The starting design was an antibody Fv set against a DUF1456 domain-containing protein from Cellvibrio.

Target sequence: MRTNDIFRKITQSLTLGNLQIQQLFALSAIDLNDKEIANLLKTDYQPGFEPMPDYVLLIFLNNLIEQQRGKKNDAEQEVIEKHAKISNNDVLKKLRIAYNLHEQQVRDALKLATIELTKSDLAALFRKPGHVHFKACDDELVLDFIEGLGLLLQQRQAGA

Starting design: VH: QVQLQQPGAELVKPGTSMKLSCKASGYISTNFYIHWVKQRPGQGLEWIGMINPGDGDIKYNENFKSKATLTVDKSSSTAYMQFSSLTSEDSAVYYCVRFLPKRRKTPQNIDYWGQGTTLTVSS VL: DIVLTQSPASLAVSLGQRATISCRASESPKIKFAKNTHWYQQKPGQPPKLLIFRSSQLASGIPVRFSGSGSRTDFTLTINPVEADDVATYYCHQAFFVPFTFGSGTKLEIK

The two are predicted to dock like this:
């Protein structure tokens, strides 16, 4: 699974259009046109496919956090190195922060994607790497969470 | 107003170690990276590294990683660069800098430089 | 490391004329390098002063006779018209990827 697949799943599930994607990247002075965005959203067999480096997905997620949460202070964003790597656990954590989800809401999002985890298994996904109870998030689980998050957010808007 | 205060000059002997200071004022120092830049007489600018006082994140230029150690004292809002064994090649002006953040919107479109410390390593 | 190559190394320009300074980056990201090239002016005995940020935006208090342009790997600082106060060394700078780097500098003099 590529970072592009995660990016595409996020934009689809959260219904982010090209303007919103452009605005998120512009927060870091990255100017993408519609064609460049389309190429990042492609699967790797499609003509024009542009591989997304991990640092680009990290920038996107950090900017999503800032957009959704606002700034609590004037703190400078983390500097992301060219060779930075992003794990599926990092994706979970950043999306949880962006949408301010407490534990039960994370479980609710997973349930909307037909996934039920014990409290201990869920907690293990959010532990720091190297912790004795850390559990690596597999590809299917991160994609299911993203889909379920999209459904959860749609429910919140409809119920308001 | 934002200020980065540095000593004007330091004269030291080869083989010693020392710590250059950069006292930040006029802003919340834990919110921004402090960068260090070297400039030898009549030469260009070299980025040494940066440190975020808030979370302790440090990045070094590989060329300086064995020469310099970056630290902060949050209580005094002071950043430090400590040299290992000094040589005449370390003679330069050293700036501490708060660069304009990468974010597109900032209240002011300016960065902040200390006045520089002129370090002379001489026997 | 992104190497920034400036040209020329020195430039002599008559008062009232145009000065043009070039900066070329050794690489650009595949998704097009954001306009994260900056221009600095440095006078002797002073720290560098930000002139242009993000390729083309004027820093606070900088006169409009300074302008920046370019994208990807090729960037230009233009001073038009050149005034006596512009005698200085000019540096381009990239702050997108660690290690951050500076160009070698261009000394501007008045003929």

Numbering is sequential along each chain; binder residues are marked VH or VL, and the others belong to the target. VH lay mainly along the acidic target loop from K71 to E81, while VL covered I30, L40, Y55 and V56. All structures and binding outcomes here were computed by a structure prediction model, and none was measured experimentally. Each trial was compared with the best design so far, called the reference.

Trial 1 combined VH I58T, at a position without lasting contact, with VL K32R, where the lysine had touched E36. Predicted binding was essentially unchanged, and the reference stayed. Neither new residue held a contact, suggesting that the lysine's contact contributed little.

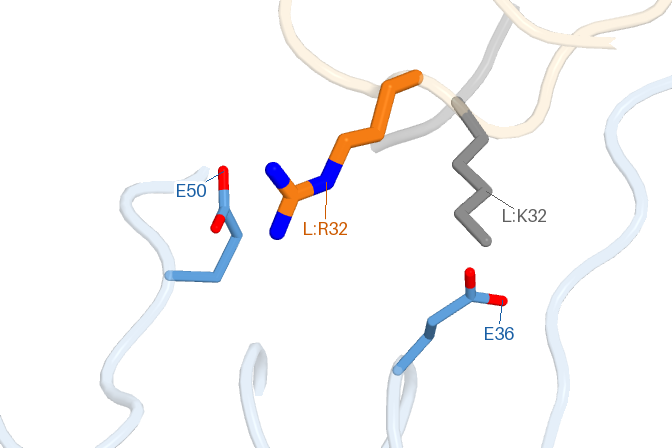
VL K32R near target E36 and E50, with the old side chain gray, the new one orange and target residues blue. Here and below, any dashes link polar atoms that lie close in one sampled model; a bond that most other predictions lack is treated as absent in the text.

Trial 2 made VL P29D and VL K30F in CDR-L1, where the old residues had grazed Y55 and E50, respectively. The calculation favored the pair, which became the reference. The aspartate made no lasting contact, but the phenylalanine nestled among I30, L32, L40, P53, Y55 and V56, and VL F33 gained a backbone hydrogen bond with D31. Burying a ring in this hydrophobic patch probably helped, although neither swap was tested alone.

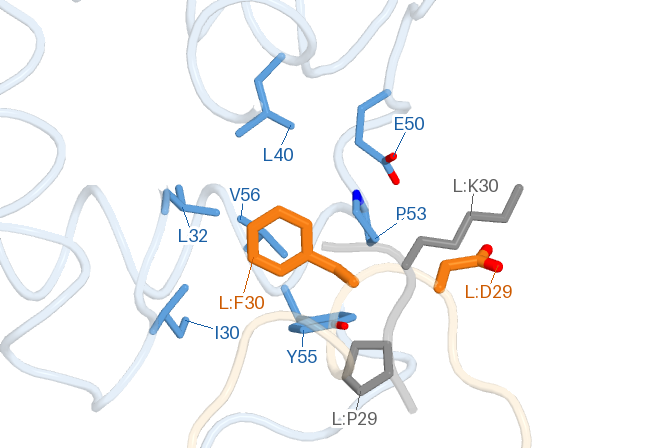
VL K30F and VL P29D with target I30, L32, L40, P53, Y55 and V56.

Trial 3 tried VH N31S and VH Y33F in CDR-H1. Both old residues had hydrogen-bonded to E76 through their backbones, and the asparagine also touched D74 and A75. The modelled interaction was about as strong as before, and neither swap was kept. The serine only brushed the loop, while the phenylalanine met Q77 and V79, so gains may have offset losses.

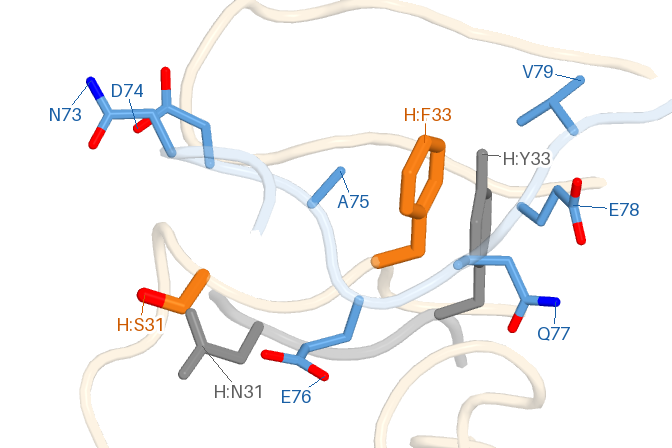
VH N31S and VH Y33F beside target residues N73 to V79.

Trial 4 reversed two CDR-H3 charges with VH R104D and VH K105D. The arginine had formed a salt bridge with D31, and the lysine had no regular partner. Predicted binding was improved, and this design became the reference. VH D104 sat free, whereas VH D105 paired with K71 despite the nearby D74, and VH Y33 and VH H35 settled against Q77. A less positive loop may fit better beside K71, but the swaps' effects could not be separated.

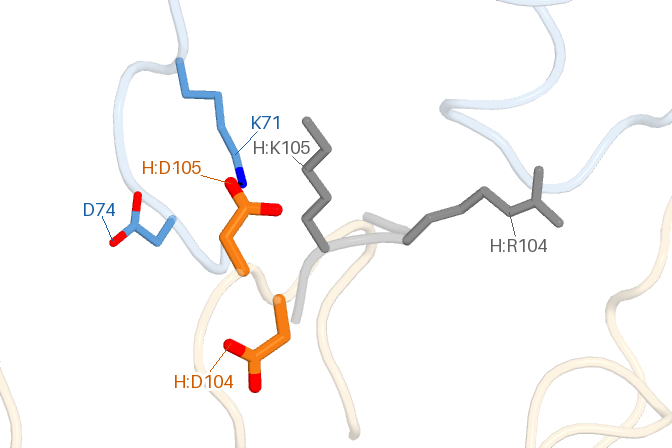
VH R104D and VH K105D near target K71 and D74, with the old binder overlaid on the new pose.

Trial 5 joined VH K102V to VH I110E. The isoleucine had not engaged the target, but the lysine had touched L27 and S28, hydrogen-bonded with N63 and the E76 backbone, and formed salt bridges with E66 and E78. The calculation showed no clear preference, so the reference stood. The valine made only glancing contacts and the glutamate none that lasted. VH N31 and VH Y33 regained E76, which may have compensated, though the contacts did not fully explain this tolerance.

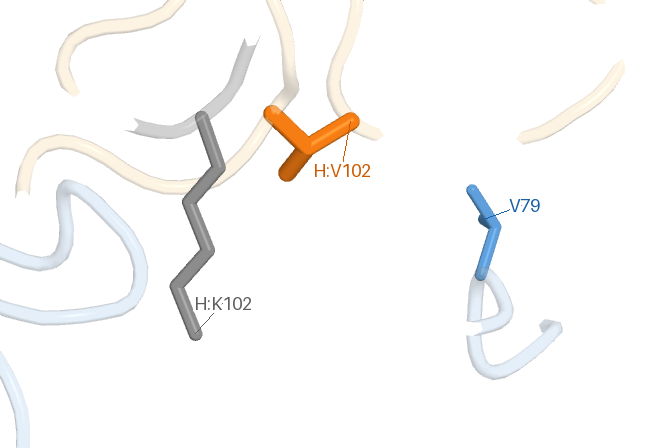
VH K102V near target V79, with the old binder overlaid on the new pose.

Trial 6 introduced VH P101L, where the proline had rested on A75, and VL T37I, at a position with no target partner. The pair was predicted to impair binding and was dropped. The leucine met E76, the isoleucine stayed free, and the pose shifted, taking VH Y33 and VH H35 off Q77. The rigid proline may help to shape CDR-H3.

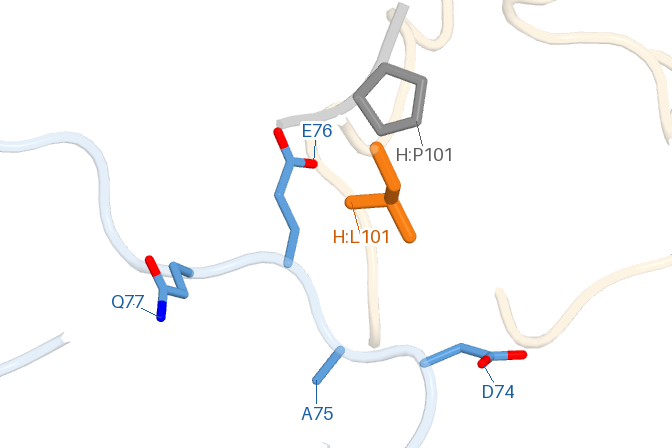
VH P101L beside target D74, A75, E76 and Q77.

Trial 7 made VH D104E and VL I31P; the aspartate had been free, and the isoleucine had skimmed Y55. By the model, this design was less likely to bind. The longer glutamate reached A26, while the proline found no partner. Proline may have constrained CDR-L1 next to VL F30, but the contacts gave no clear cause.

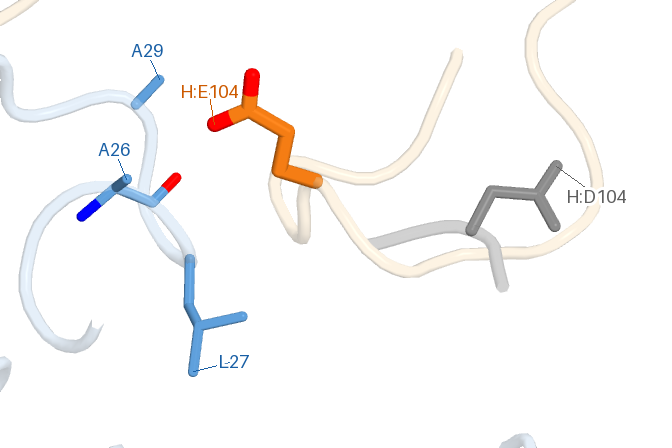
VH D104E near target A26, L27 and A29, with the old binder overlaid on the new pose.

Trial 8 paired VH H35S with VL F33T. The histidine had lain against Q77, and the phenylalanine against L32, E36 and E50, with its backbone bonded to D31. The modelled interaction became far weaker. Neither smaller residue stayed in touch with the target, and VH K102 lost its backbone bond with E76. Removing a ring from each chain probably loosened both sides of the interface.

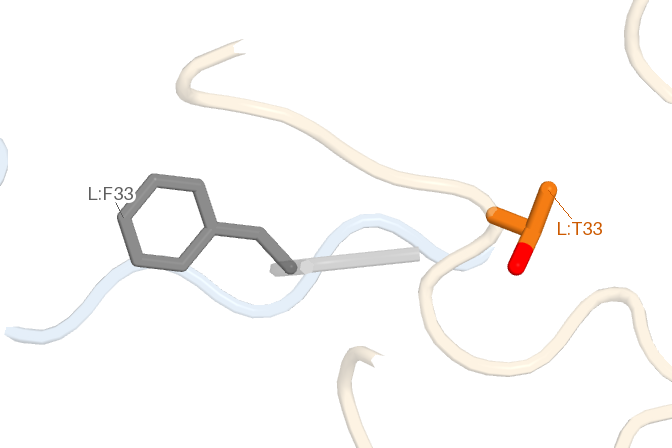
VL F33T, with the old binder overlaid on the new pose and no target residue near enough to draw.

Trial 9 tested VH K102I and VL F33K, replacing the lysine that bridged E66 and E78 and the ring that lay on L32, E36 and E50. The calculation disfavored the combination. The isoleucine touched only S28; the new lysine kept the D31 bond and the L32 contact and paired with E36, but lost E50. Since losing VH K102 had been tolerated in trial 5, the missing ring was a plausible, unproven cause.

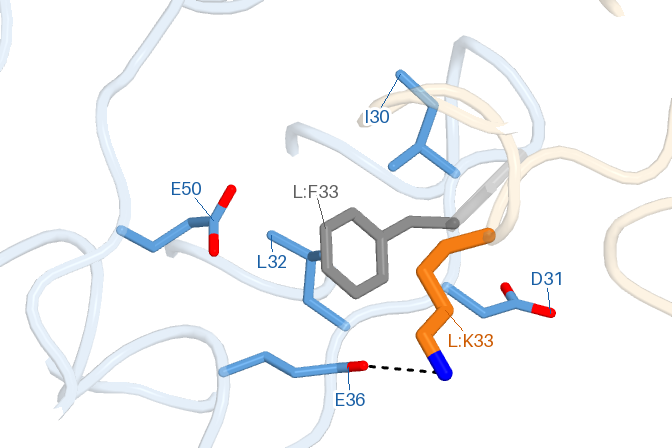
VL F33K with target I30, D31, L32, E36 and E50.

Trial 10 enlarged two residues through VH P101F and VL F97W. The proline had contacted A75, and the CDR-L3 phenylalanine Y55, I80, E81 and K82. Predicted binding was reduced. VH F101 touched A75 and E76, but the tryptophan retained only Y55 and K82. The bulkier ring may have fitted poorly beside I80, or the proline may have been missed.

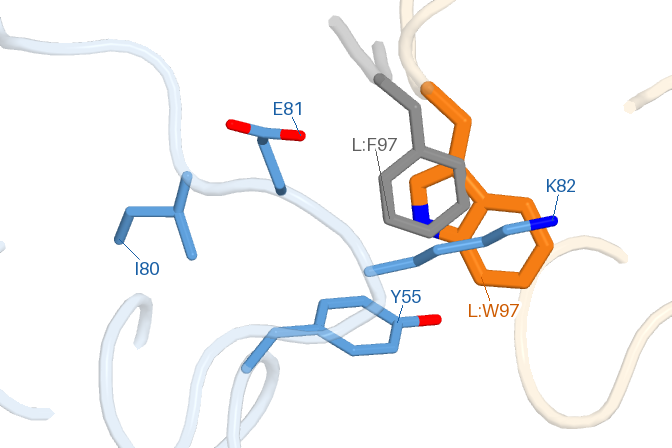
VL F97W with target Y55, I80, E81 and K82.

Trial 11 combined VH P101R, at the A75 contact, with VL K35A, where the lysine had made a salt bridge with D31 and a backbone bond with A29. The modelled interaction weakened. In a shifted pose, the arginine paired with D74 but approached the positive K71, and the alanine merely grazed A29. Both charge repulsion and the lost D31 pairing could have contributed.

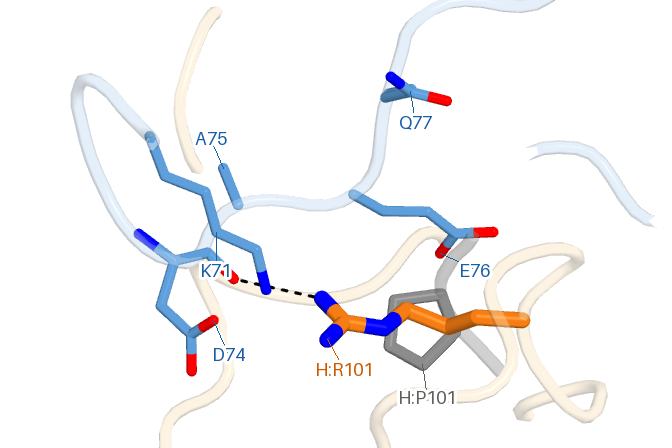
VH P101R near target K71 and D74 to Q77.

Trial 12 put VH P101L together with VL F30L. The proline had sat against A75, and the phenylalanine among I30, L32, L40, P53 and V56. These swaps were disfavored by the calculation. VH L101 again met E76, while VL L30 engaged only Y55. Leaving the hydrophobic patch was probably costly, although the shared VH swap could also have accounted for the result.

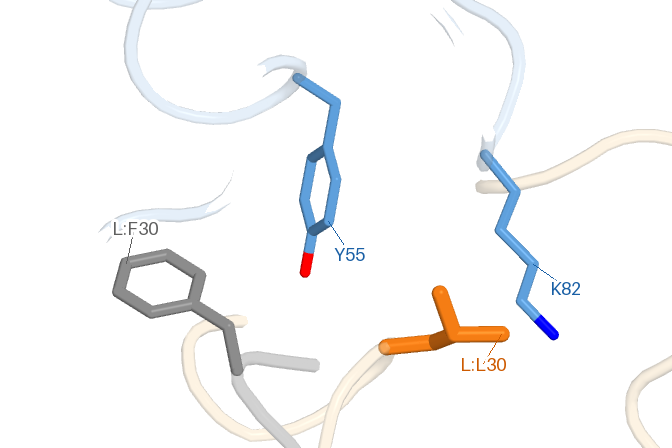
VL F30L near target Y55 and K82, with the old binder overlaid on the new pose.

Trial 13 made VH N31T and VL E27Y, where the asparagine had touched N73 and the glutamate had paired with K82. The model rated this design less likely to bind. The threonine only skimmed N73 to E76, and the tyrosine held no contact. The lost salt bridge may have mattered, as may the loss of VH K102's bonds to N63 and E66.

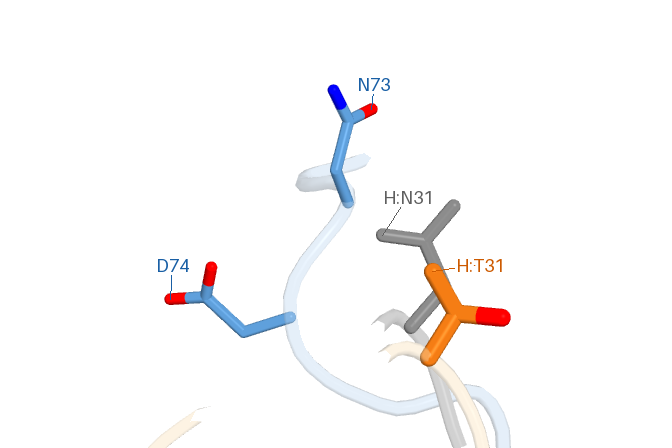
VH N31T beside target N73 and D74.

Trial 14 tried VH Y33H and VL F33L. The tyrosine had covered Q77 and V79, and the phenylalanine had engaged D31, L32, E36 and E50. Together they were predicted to impair binding. The pose moved, the histidine lay against A75 and Q77, and the leucine came away from the target, again suggesting that this VL position suited an aromatic ring.

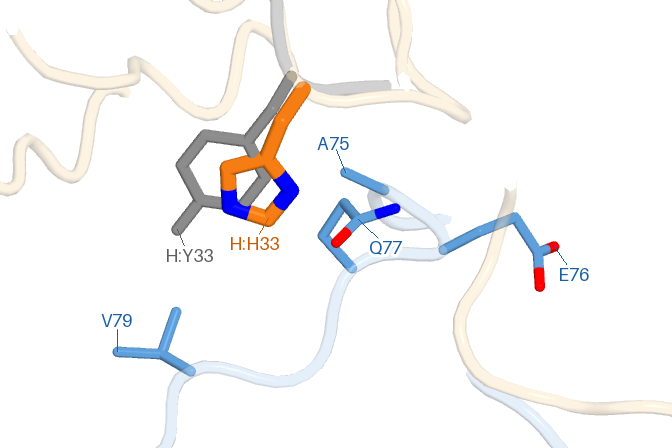
VH Y33H with target A75, E76, Q77 and V79.

The best design overall was that of trial 4, carrying VL P29D, VL K30F, VH R104D and VH K105D. Its predicted binding was greatly improved over the start, and its interface was modelled with moderate confidence.

Final design: VH: QVQLQQPGAELVKPGTSMKLSCKASGYISTNFYIHWVKQRPGQGLEWIGMINPGDGDIKYNENFKSKATLTVDKSSSTAYMQFSSLTSEDSAVYYCVRFLPKRDDTPQNIDYWGQGTTLTVSS VL: DIVLTQSPASLAVSLGQRATISCRASESDFIKFAKNTHWYQQKPGQPPKLLIFRSSQLASGIPVRFSGSGSRTDFTLTINPVEADDVATYYCHQAFFVPFTFGSGTKLEIK

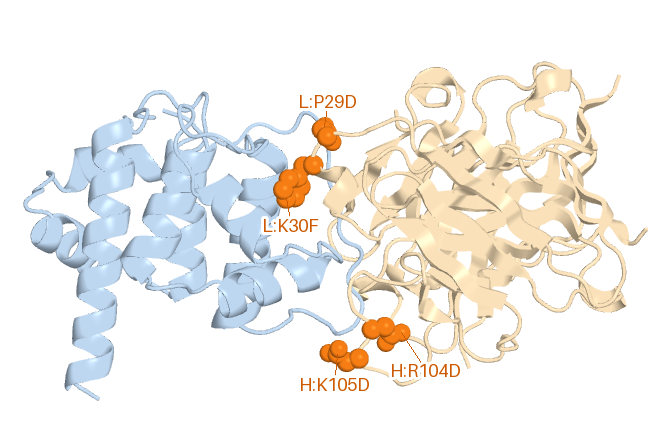
The final complex, with the target pale blue, the binder pale orange and side chains that differ from the start as orange spheres.

For this target, the predictions favored aromatic packing from VL: F30 in the patch around target I30, L40 and V56, VL F33 beside L32, and VL F97 against Y55 and I80. In CDR-H3 they favored proline at VH 101 and aspartates at VH 104 and 105, the latter paired with K71. VH Y33 and VH H35 supplied rings against Q77, while VL E27 and VL K35 matched the charges of K82 and D31. VH K102, despite its many contacts, could be replaced in one pairing.

Because swaps always came in pairs, each assignment remains an inference. The predictions argued against replacing the CDR-L1 phenylalanines with nonaromatic residues, putting larger side chains at VH 101 or VL 97, removing those VL salt bridges and, above all, shrinking VH H35 and VL F33 together.